A binder at this site had to complement two different surfaces: a loop offering backbone polar groups beside an acidic side chain, and helices mixing charged, small polar and hydrophobic residues. The target was a DinB superfamily protein from Chitinophaga, possibly a single domain of it, and the binder was a nanobody. Every statement about binding rested on a computed assessment of a modelled interface, not on measurement.

Target sequence: MSAAIKIIRRSREQLVELIDRTSVNQLNKIPQGFRNNIIWNIGHLLVALEGITYRRAGLPLNVDPVLVTRYGKGSIPAGDTDENEIAEIKSLLVSSIDCIEVCYMREGFANYTPWTTSQGFELPDIDAALAFGAYHEGLHSNCIDTLLKFIQ

Starting nanobody: QVQLQESGGGLVQAGGSLRLSCAASGNTSSIHKSGWYRQAPGKEREFVAGILQPGITFYADSVKGRFTISRDNAKNTVYLQMNSLKPEDTAVYYCAVLAPVSPGSPENQRYWGQGTQVTVSS

Structure prediction before any mutation:
């Protein structure tokens, strides 16, 4: 069992709990001076990890194209994420990690294409990708914690 | 390139059960995510349940414990077993799948069925 997968799963469980205790309006609020919101950061974690794993291994993503567009790298909120989309994102936060774990244990990422992130992290294989994924969860968890200080 | 046909809807009393089916045809070998959505009168379409390629299932909170999604790959069919039905479950139920826009394409598209009505009377 990859330590990175365990860390990411725990992070996703905490995001599920956060959604449960945070209103739709609060999840969508873009505080003064910010370019995004809590729900964008959560959706981004879901979408980004699929790209870092499945796409780099030549496998299809398990997230809809509309989510990739709305939450992908370089995007910003173009309007509120409604309750139905929030519920769908929530339902995928942990289940997407379960799916990655199954694929990992079946050696499904064996054809991983090496690449370097825009920040200069070299990701030659799935194990490096998952380690970066855990790091990336931390980056956006901090963004979320900061945003929480500025919403009511 | 994928066609979906729902069946199994109907009228049922509260507390009852129904089983919905979604038969897929066309380019079905590339389907990697299937799911059920529903739309009640005056409301937007909402997620109900999904199943990922390796058999991992996930559910909306409102149906957990009452609904079960399953798949028969040999028949290219996805099922939704709905138990302990409530009047609030009344809606048109839609099957949806995620598959590549063309064979080998990295780009996916969602395909929808026509819908089947479920009515739960009190």
């Amino acid at each position: 069992m990859s330590a990175a997968i365990k860390i990411i799963r725990r992070s996703r469980e905490q995001l599920v709990e956060l959604i449960d205790r945070t209103s739709v309006n609060q999840l969508n609020k873009i505080p003064q001076g910010f370019r995004n919101n809590i729900i964008w950061n959560i959706g981004h974690l879901l979408v980004a990890l699929e790209g870092i794993t499945y796409r780099r291994a030549g496998l299809p993503l398990n997230v809809d194209p509309v989510l990739v567009t709305r939450y992908g790298k370089g995007s910003i909120p173009a309007g509120d994420t409604d309750e139905n989309e929030i519920a769908e994102i929530k339902s995928l936060l942990v289940s997407s990690i379960d799916c990655i774990e199954v694929c990992y244990m079946r050696e499904g990422f064996a054809n991983y294409t090496p690449w370097t992130t825009s920040q200069g992290f070299e990701l030659p294989d799935i194990d490096a990708a998952l380690a970066f994924g855990a790091y990336h969860e931390g980056l956006h968890s901090n963004c979320i914690d900061t945003l929480l200080k500025f919403i009511q | 390139q994928v066609q979906l046909q729902e069946s199994g809807g109907g009228l049922v009393q509260a507390g009852g059960s129904l089983r919905l089916s979604c038969a897929a045809s066309g380019n079905t070998s590339s389907i990697h995510k299937s799911g059920w959505y529903r739309q009640a009168p005056g409301k937007e379409r909402e997620f109900v349940a999904g199943i990922l390629q390796p058999g991992i299932t996930f559910y909306a909170d409102s149906v957990k414990g009452r609904f079960t999604i399953s798949r028969d790959n040999a028949k290219n069919t996805v099922y939704l077993q709905m138990n302990s039905l409530k009047p609030e479950d009344t809606a048109v139920y839609y099957c949806a799948v995620l598959a590549p826009v063309s064979p080998g394409s990295p780009e996916n598209q969602r395909y929808w069925g026509q819908g089947t009505q479920v009515t739960v009377s009190s």

Numbering ran sequentially along each chain, without an antibody scheme. All substitutions were in the nanobody.

## Mutant 1: positions 32 and 33

Combining p.His32Asn and p.Lys33Arg in CDR1 raised predicted affinity, and both were carried forward. Asn32 still packed against target Pro60 and hydrogen-bonded to the Leu61 backbone. Arg33 kept the bond to the target's Asn62 backbone and the salt bridge with Glu88. These preserved contacts did not explain the gain.

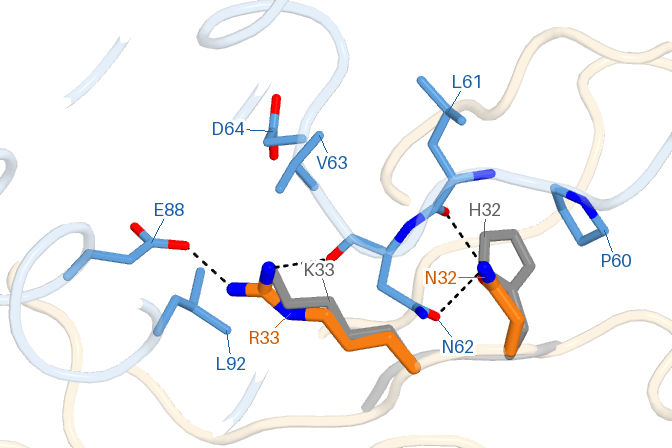
Substitutions p.His32Asn and p.Lys33Arg near target Pro60, Leu61, Asn62 and Glu88, with old side chains gray, new ones orange and target residues blue. Dashes in these pictures mark polar contacts in a single prediction; a bond that most other predictions lack is treated as absent in the text.

## Mutant 2: position 98

With p.Leu98Asp in CDR3, predicted affinity was far lower than for the current lead. Leucine had packed against target Asp64; aspartate touched Pro65 but placed a like charge beside Asp64, probably causing repulsion. Binder Arg33 also lost its backbone bond, and Arg110 its salt bridge with target Glu88.

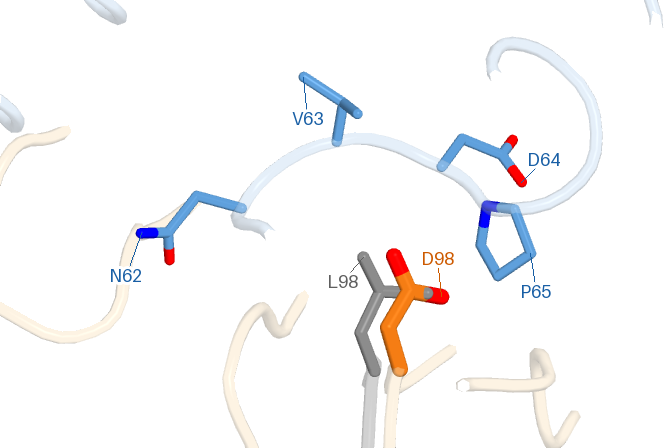
Substitution p.Leu98Asp beside target Asp64 and Pro65.

## Mutant 3: positions 54 and 98

Predicted affinity fell steeply with p.Pro54Leu and p.Leu98Asn. In CDR2, Leu54 added target Cys103 to the existing contacts with Cys99 and Val102. Asn98, although uncharged, only grazed the target loop. Lost packing there was a plausible cause, but neither substitution was isolated.

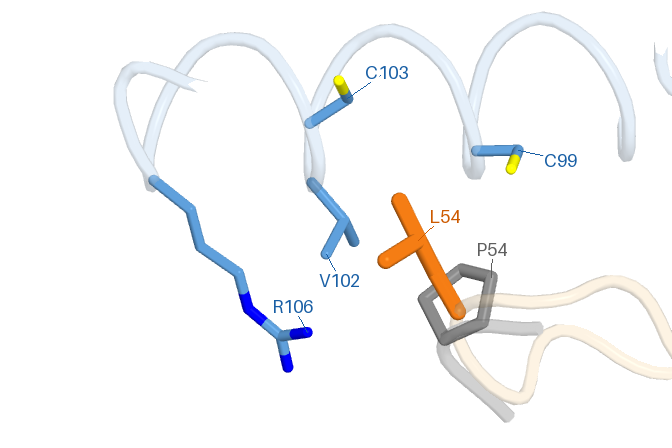
Substitution p.Pro54Leu near target Cys99, Val102 and Cys103.

## Mutant 4: positions 58 and 107

The pair p.Phe58Leu (CDR2) and p.Glu107Asp (CDR3) gave much lower predicted affinity. Phenylalanine had covered target Ser91, Leu92 and Ser95, whereas leucine reached only Ser91, and several neighbouring contacts disappeared. Either acid at binder position 107 scarcely met target Arg55, making the lost ring the likelier cause.

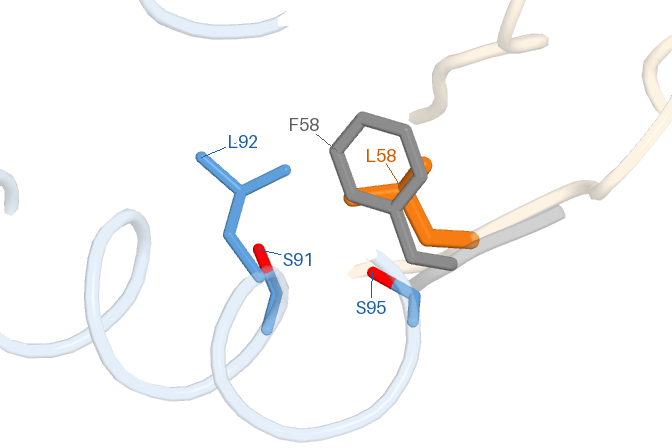
Substitution p.Phe58Leu opposite target Ser91, Leu92 and Ser95.

## Mutant 5: position 106

Introducing p.Pro106Trp into CDR3 yielded higher predicted affinity, and this mutant became the current lead. Proline had made no stable contact. Tryptophan packed against target Arg55 and Leu61 and formed a backbone-to-backbone hydrogen bond with Leu61. Proline lacks an amide hydrogen and restricts the chain, so its removal may have enabled this pairing.

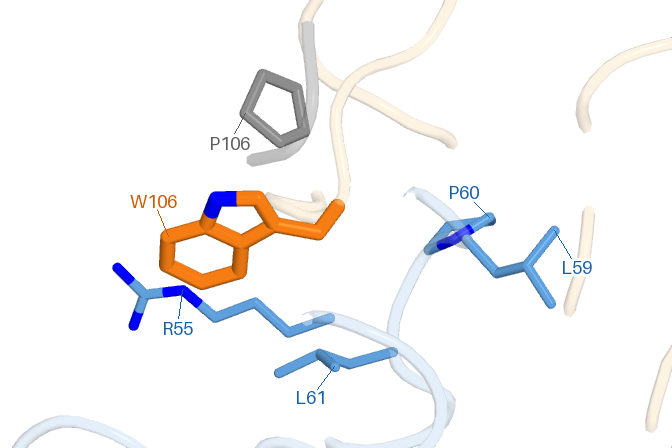
Substitution p.Pro106Trp near target Arg55 and Leu61.

## Mutant 6: positions 52, 56 and 100

Predicted affinity rose with p.Leu52Tyr, p.Ile56Val and p.Pro100Gln, and all three entered the current lead. In CDR2, Tyr52 retained packing on target Asn62 and Cys99, added Ser95, and hydrogen-bonded to Ser95 and the Ser96 backbone. Val56 kept only target Asp98, giving up Ser95 and Cys99. In CDR3, Gln100 touched target Pro60 as proline had, while Asn108 gained a bond to the target's Val63 backbone. Individual contributions were unresolved.

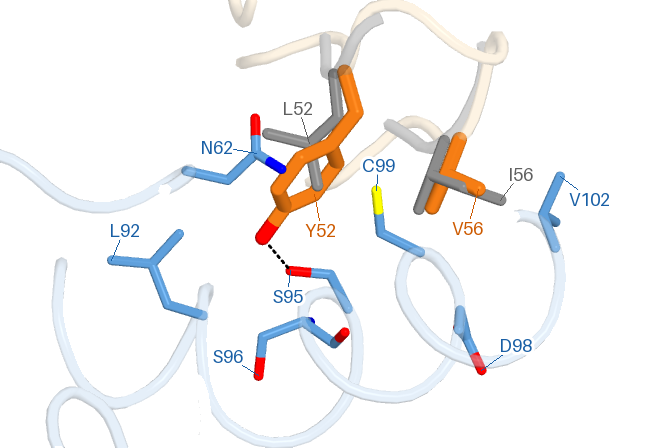
Substitutions p.Leu52Tyr and p.Ile56Val near target Asn62, Ser95, Ser96, Asp98 and Cys99.

## Mutant 7: positions 52 and 105

The mutant carrying p.Tyr52His and p.Ser105Ile had lower predicted affinity. Histidine preserved the packing and the bond to target Ser95, but not that to the Ser96 backbone. CDR3 position 105 remained marginal to the interface, and framework Glu44 lost its backbone bond to target Asn84. A smaller, more polar ring may have fitted less well, although p.Ser105Ile could have contributed.

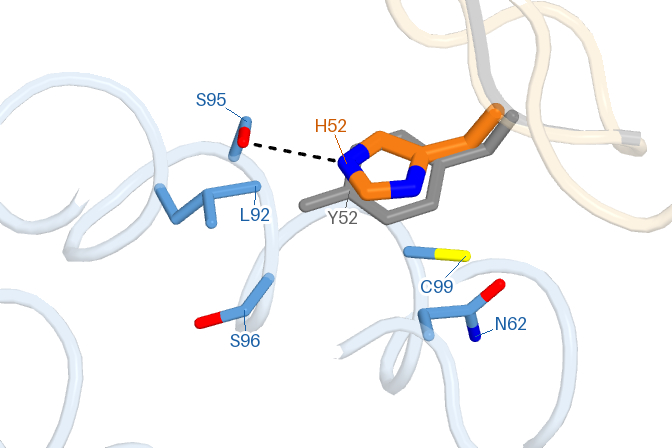
Substitution p.Tyr52His near target Asn62, Ser95, Ser96 and Cys99.

## Mutant 8: positions 98 and 106

A large drop in predicted affinity accompanied p.Leu98Thr and p.Trp106Asp. Thr98 exchanged packing on target Val63 and Asp64 for a hydrogen bond to Asp64. Asp106 had no persistent contact, forfeiting both the packing and the backbone pairing with target Leu61. One new polar bond apparently could not offset these losses.

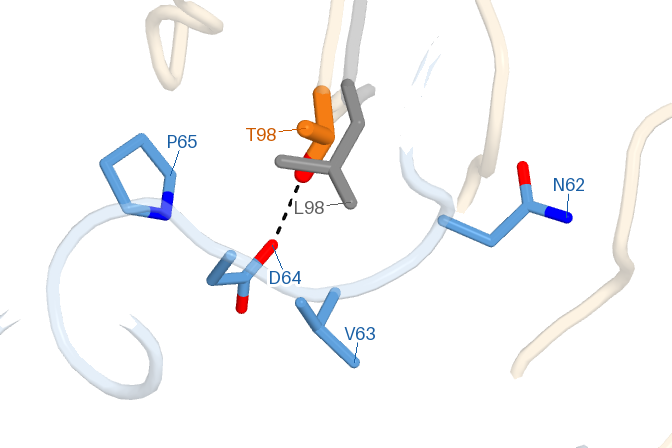
Substitution p.Leu98Thr beside target Val63 and Asp64.

## Mutant 9: positions 33, 98 and 106

Together, p.Arg33Ser, p.Leu98Arg and p.Trp106Tyr left predicted affinity far lower. No reliable binding mode emerged, so new contacts could not be assigned. In the current lead, Arg33 bridged both target Asp64 and Glu88, which serine could not do, but all three replaced residues had engaged the target loop.

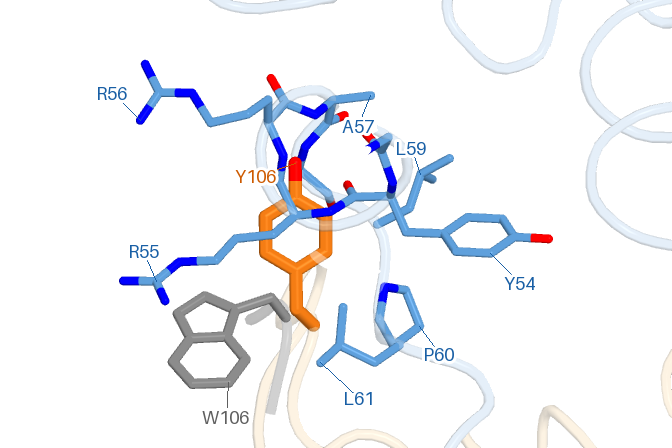
Substitution p.Trp106Tyr near target Arg55 and Leu61, with the mutant laid onto the earlier design's pose.

## Mutant 10: positions 32 and 33

Substitutions p.Asn32Gly and p.Arg33Leu lowered predicted affinity. Gly32 no longer packed on target Pro60, and Leu33 merely brushed Asn62, losing the backbone bond and both salt bridges. Binder Arg110 regained its bridge to target Glu88, perhaps compensating in part.

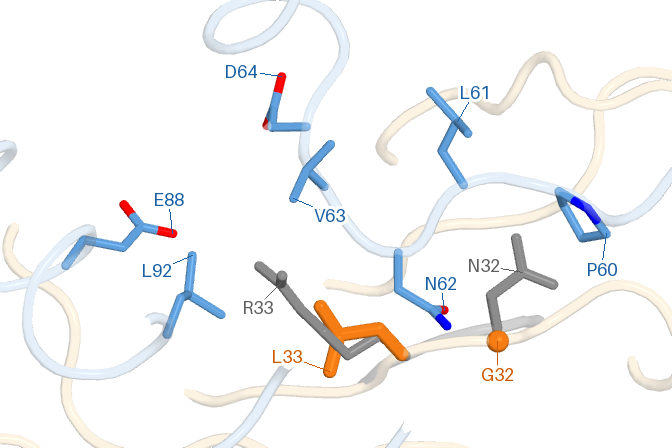
Substitutions p.Asn32Gly and p.Arg33Leu near target Pro60, Asn62, Asp64 and Glu88.

## Mutant 11: positions 56, 98 and 104

For p.Val56Ile, p.Leu98Ile and p.Gly104Phe, predicted affinity was much lower. Ile56 added packing on target Cys99 and Val102, while Ile98 kept Asp64 but lost Val63. Phe104 found no lasting partner where glycine had skimmed target Gly58. These modest differences hardly explained so large a decline; branching at position 98 or losing a flexible glycine may have strained CDR3.

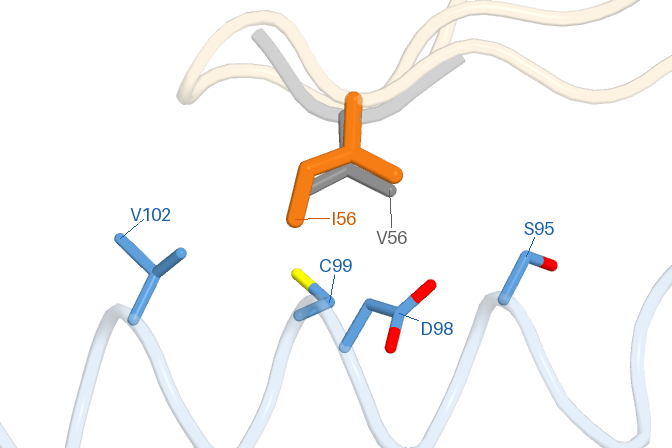
Substitution p.Val56Ile near target Asp98, Cys99 and Val102.

## Mutant 12: position 106

Predicted affinity was essentially unchanged by p.Trp106Thr, which was not adopted. Threonine packed on target Arg55, Gly58 and Leu59 and kept the backbone pairing with Leu61. Binder Glu107 gained a salt bridge with target Arg55, while Asn108 lost its bond to Val63. The backbone pairing therefore seemed more important than the large ring.

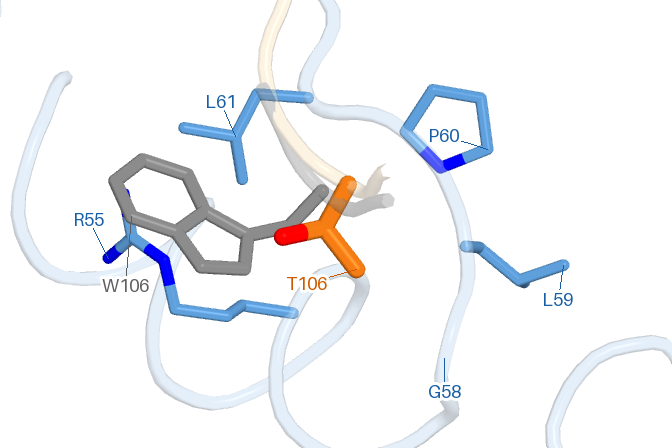
Substitution p.Trp106Thr near target Arg55, Gly58, Leu59 and Leu61.

## Mutant 13: positions 33 and 110

Pairing p.Arg33Leu with p.Arg110Gln in CDR3 sharply lowered predicted affinity, and the complex could not be modelled with confidence. Both cations that had engaged target Asp64, one also bridging Glu88, were gone. The milder decline of mutant 10 was consistent with Arg110 acting as a partial reserve.

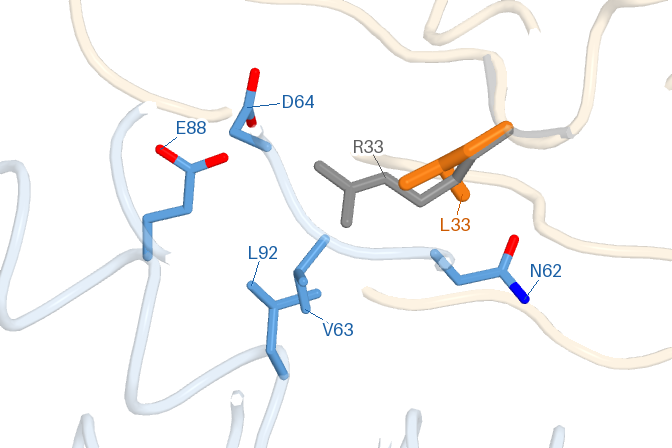
Substitution p.Arg33Leu near target Asn62, Asp64 and Glu88, with the mutant laid onto the earlier design's pose.

## Mutant 14: position 32

With p.Asn32Gln, predicted affinity stayed about level, and the current lead was retained. Both amides packed against target Pro60, suggesting that this contact tolerated an extra methylene.

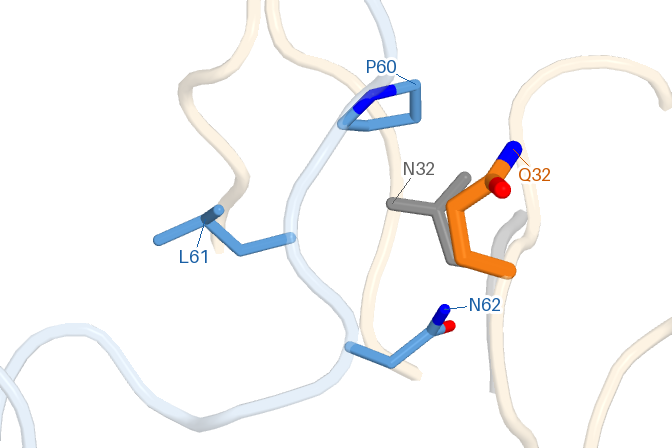
Substitution p.Asn32Gln beside target Pro60.

## Mutant 15: position 33

On its own, p.Arg33Phe produced far lower predicted affinity. The nanobody adopted a different pose, with Phe33 against target Ala78 instead of Asn62, Asp64 and Glu88. An uncharged ring could supply neither the salt bridges nor the side-chain hydrogen bond that had presumably anchored the original orientation.

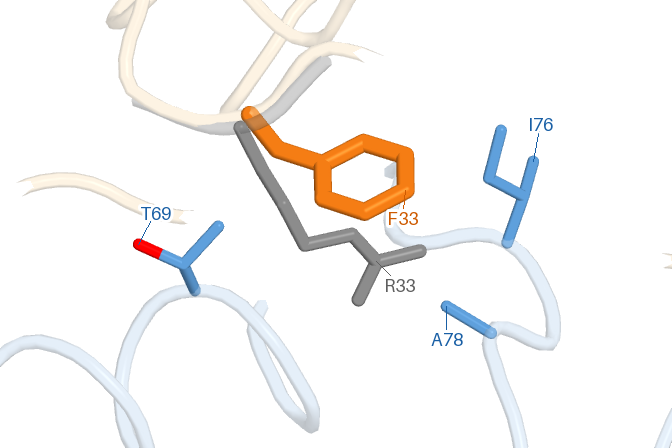
Substitution p.Arg33Phe near target Thr69, Ile76 and Ala78, with the old binder laid onto the new pose.

## Mutant 16: position 52

Little change in predicted affinity followed p.Tyr52Phe, so tyrosine was kept. Phenylalanine lost both hydrogen bonds but packed on target Leu92 and Ser96 as well as Asn62, Ser95 and Cys99. The hydroxyl thus appeared dispensable, with broader packing possibly making up for it.

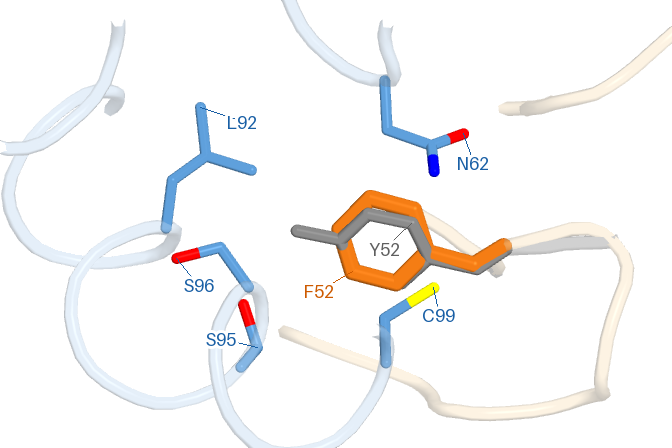
Substitution p.Tyr52Phe near target Asn62, Leu92, Ser95, Ser96 and Cys99.

## Final design and site preferences

Mutant 6 was the best overall, with a confidently modelled interface and far higher predicted affinity than the starting nanobody. It carried p.His32Asn, p.Lys33Arg, p.Leu52Tyr, p.Ile56Val, p.Pro100Gln and p.Pro106Trp.

Final nanobody: QVQLQESGGGLVQAGGSLRLSCAASGNTSSINRSGWYRQAPGKEREFVAGIYQPGVTFYADSVKGRFTISRDNAKNTVYLQMNSLKPEDTAVYYCAVLAQVSPGSWENQRYWGQGTQVTVSS

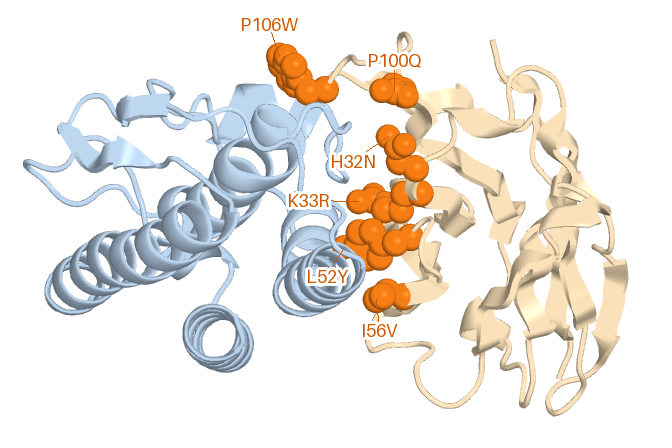
The final complex, with the target pale blue, the binder pale orange and side chains differing from the start as orange spheres.

Along the target loop, the predictions favored positive charge facing Asp64 and nearby helical Glu88, supplied by binder Arg33 with support from Arg110. They also favored leucine at binder position 98, against target Val63 and Asp64, and a residue at 106 able to pair with the target's Leu61 backbone, whether tryptophan or threonine. Either amide served at binder position 32.

On the helix spanning target Ser91 to Cys99, they favored tyrosine or phenylalanine at binder position 52 and, less certainly, phenylalanine at 58. Framework Tyr37 and Phe47 against target Glu88, and Asp61 against target Lys90, were present but untested.

The predictions argued against an uncharged residue at binder position 33, an acid at 98 and proline at 106. Every other replacement of Leu98, and aspartate at 106, also accompanied lower predicted affinity, although only in combination with other substitutions.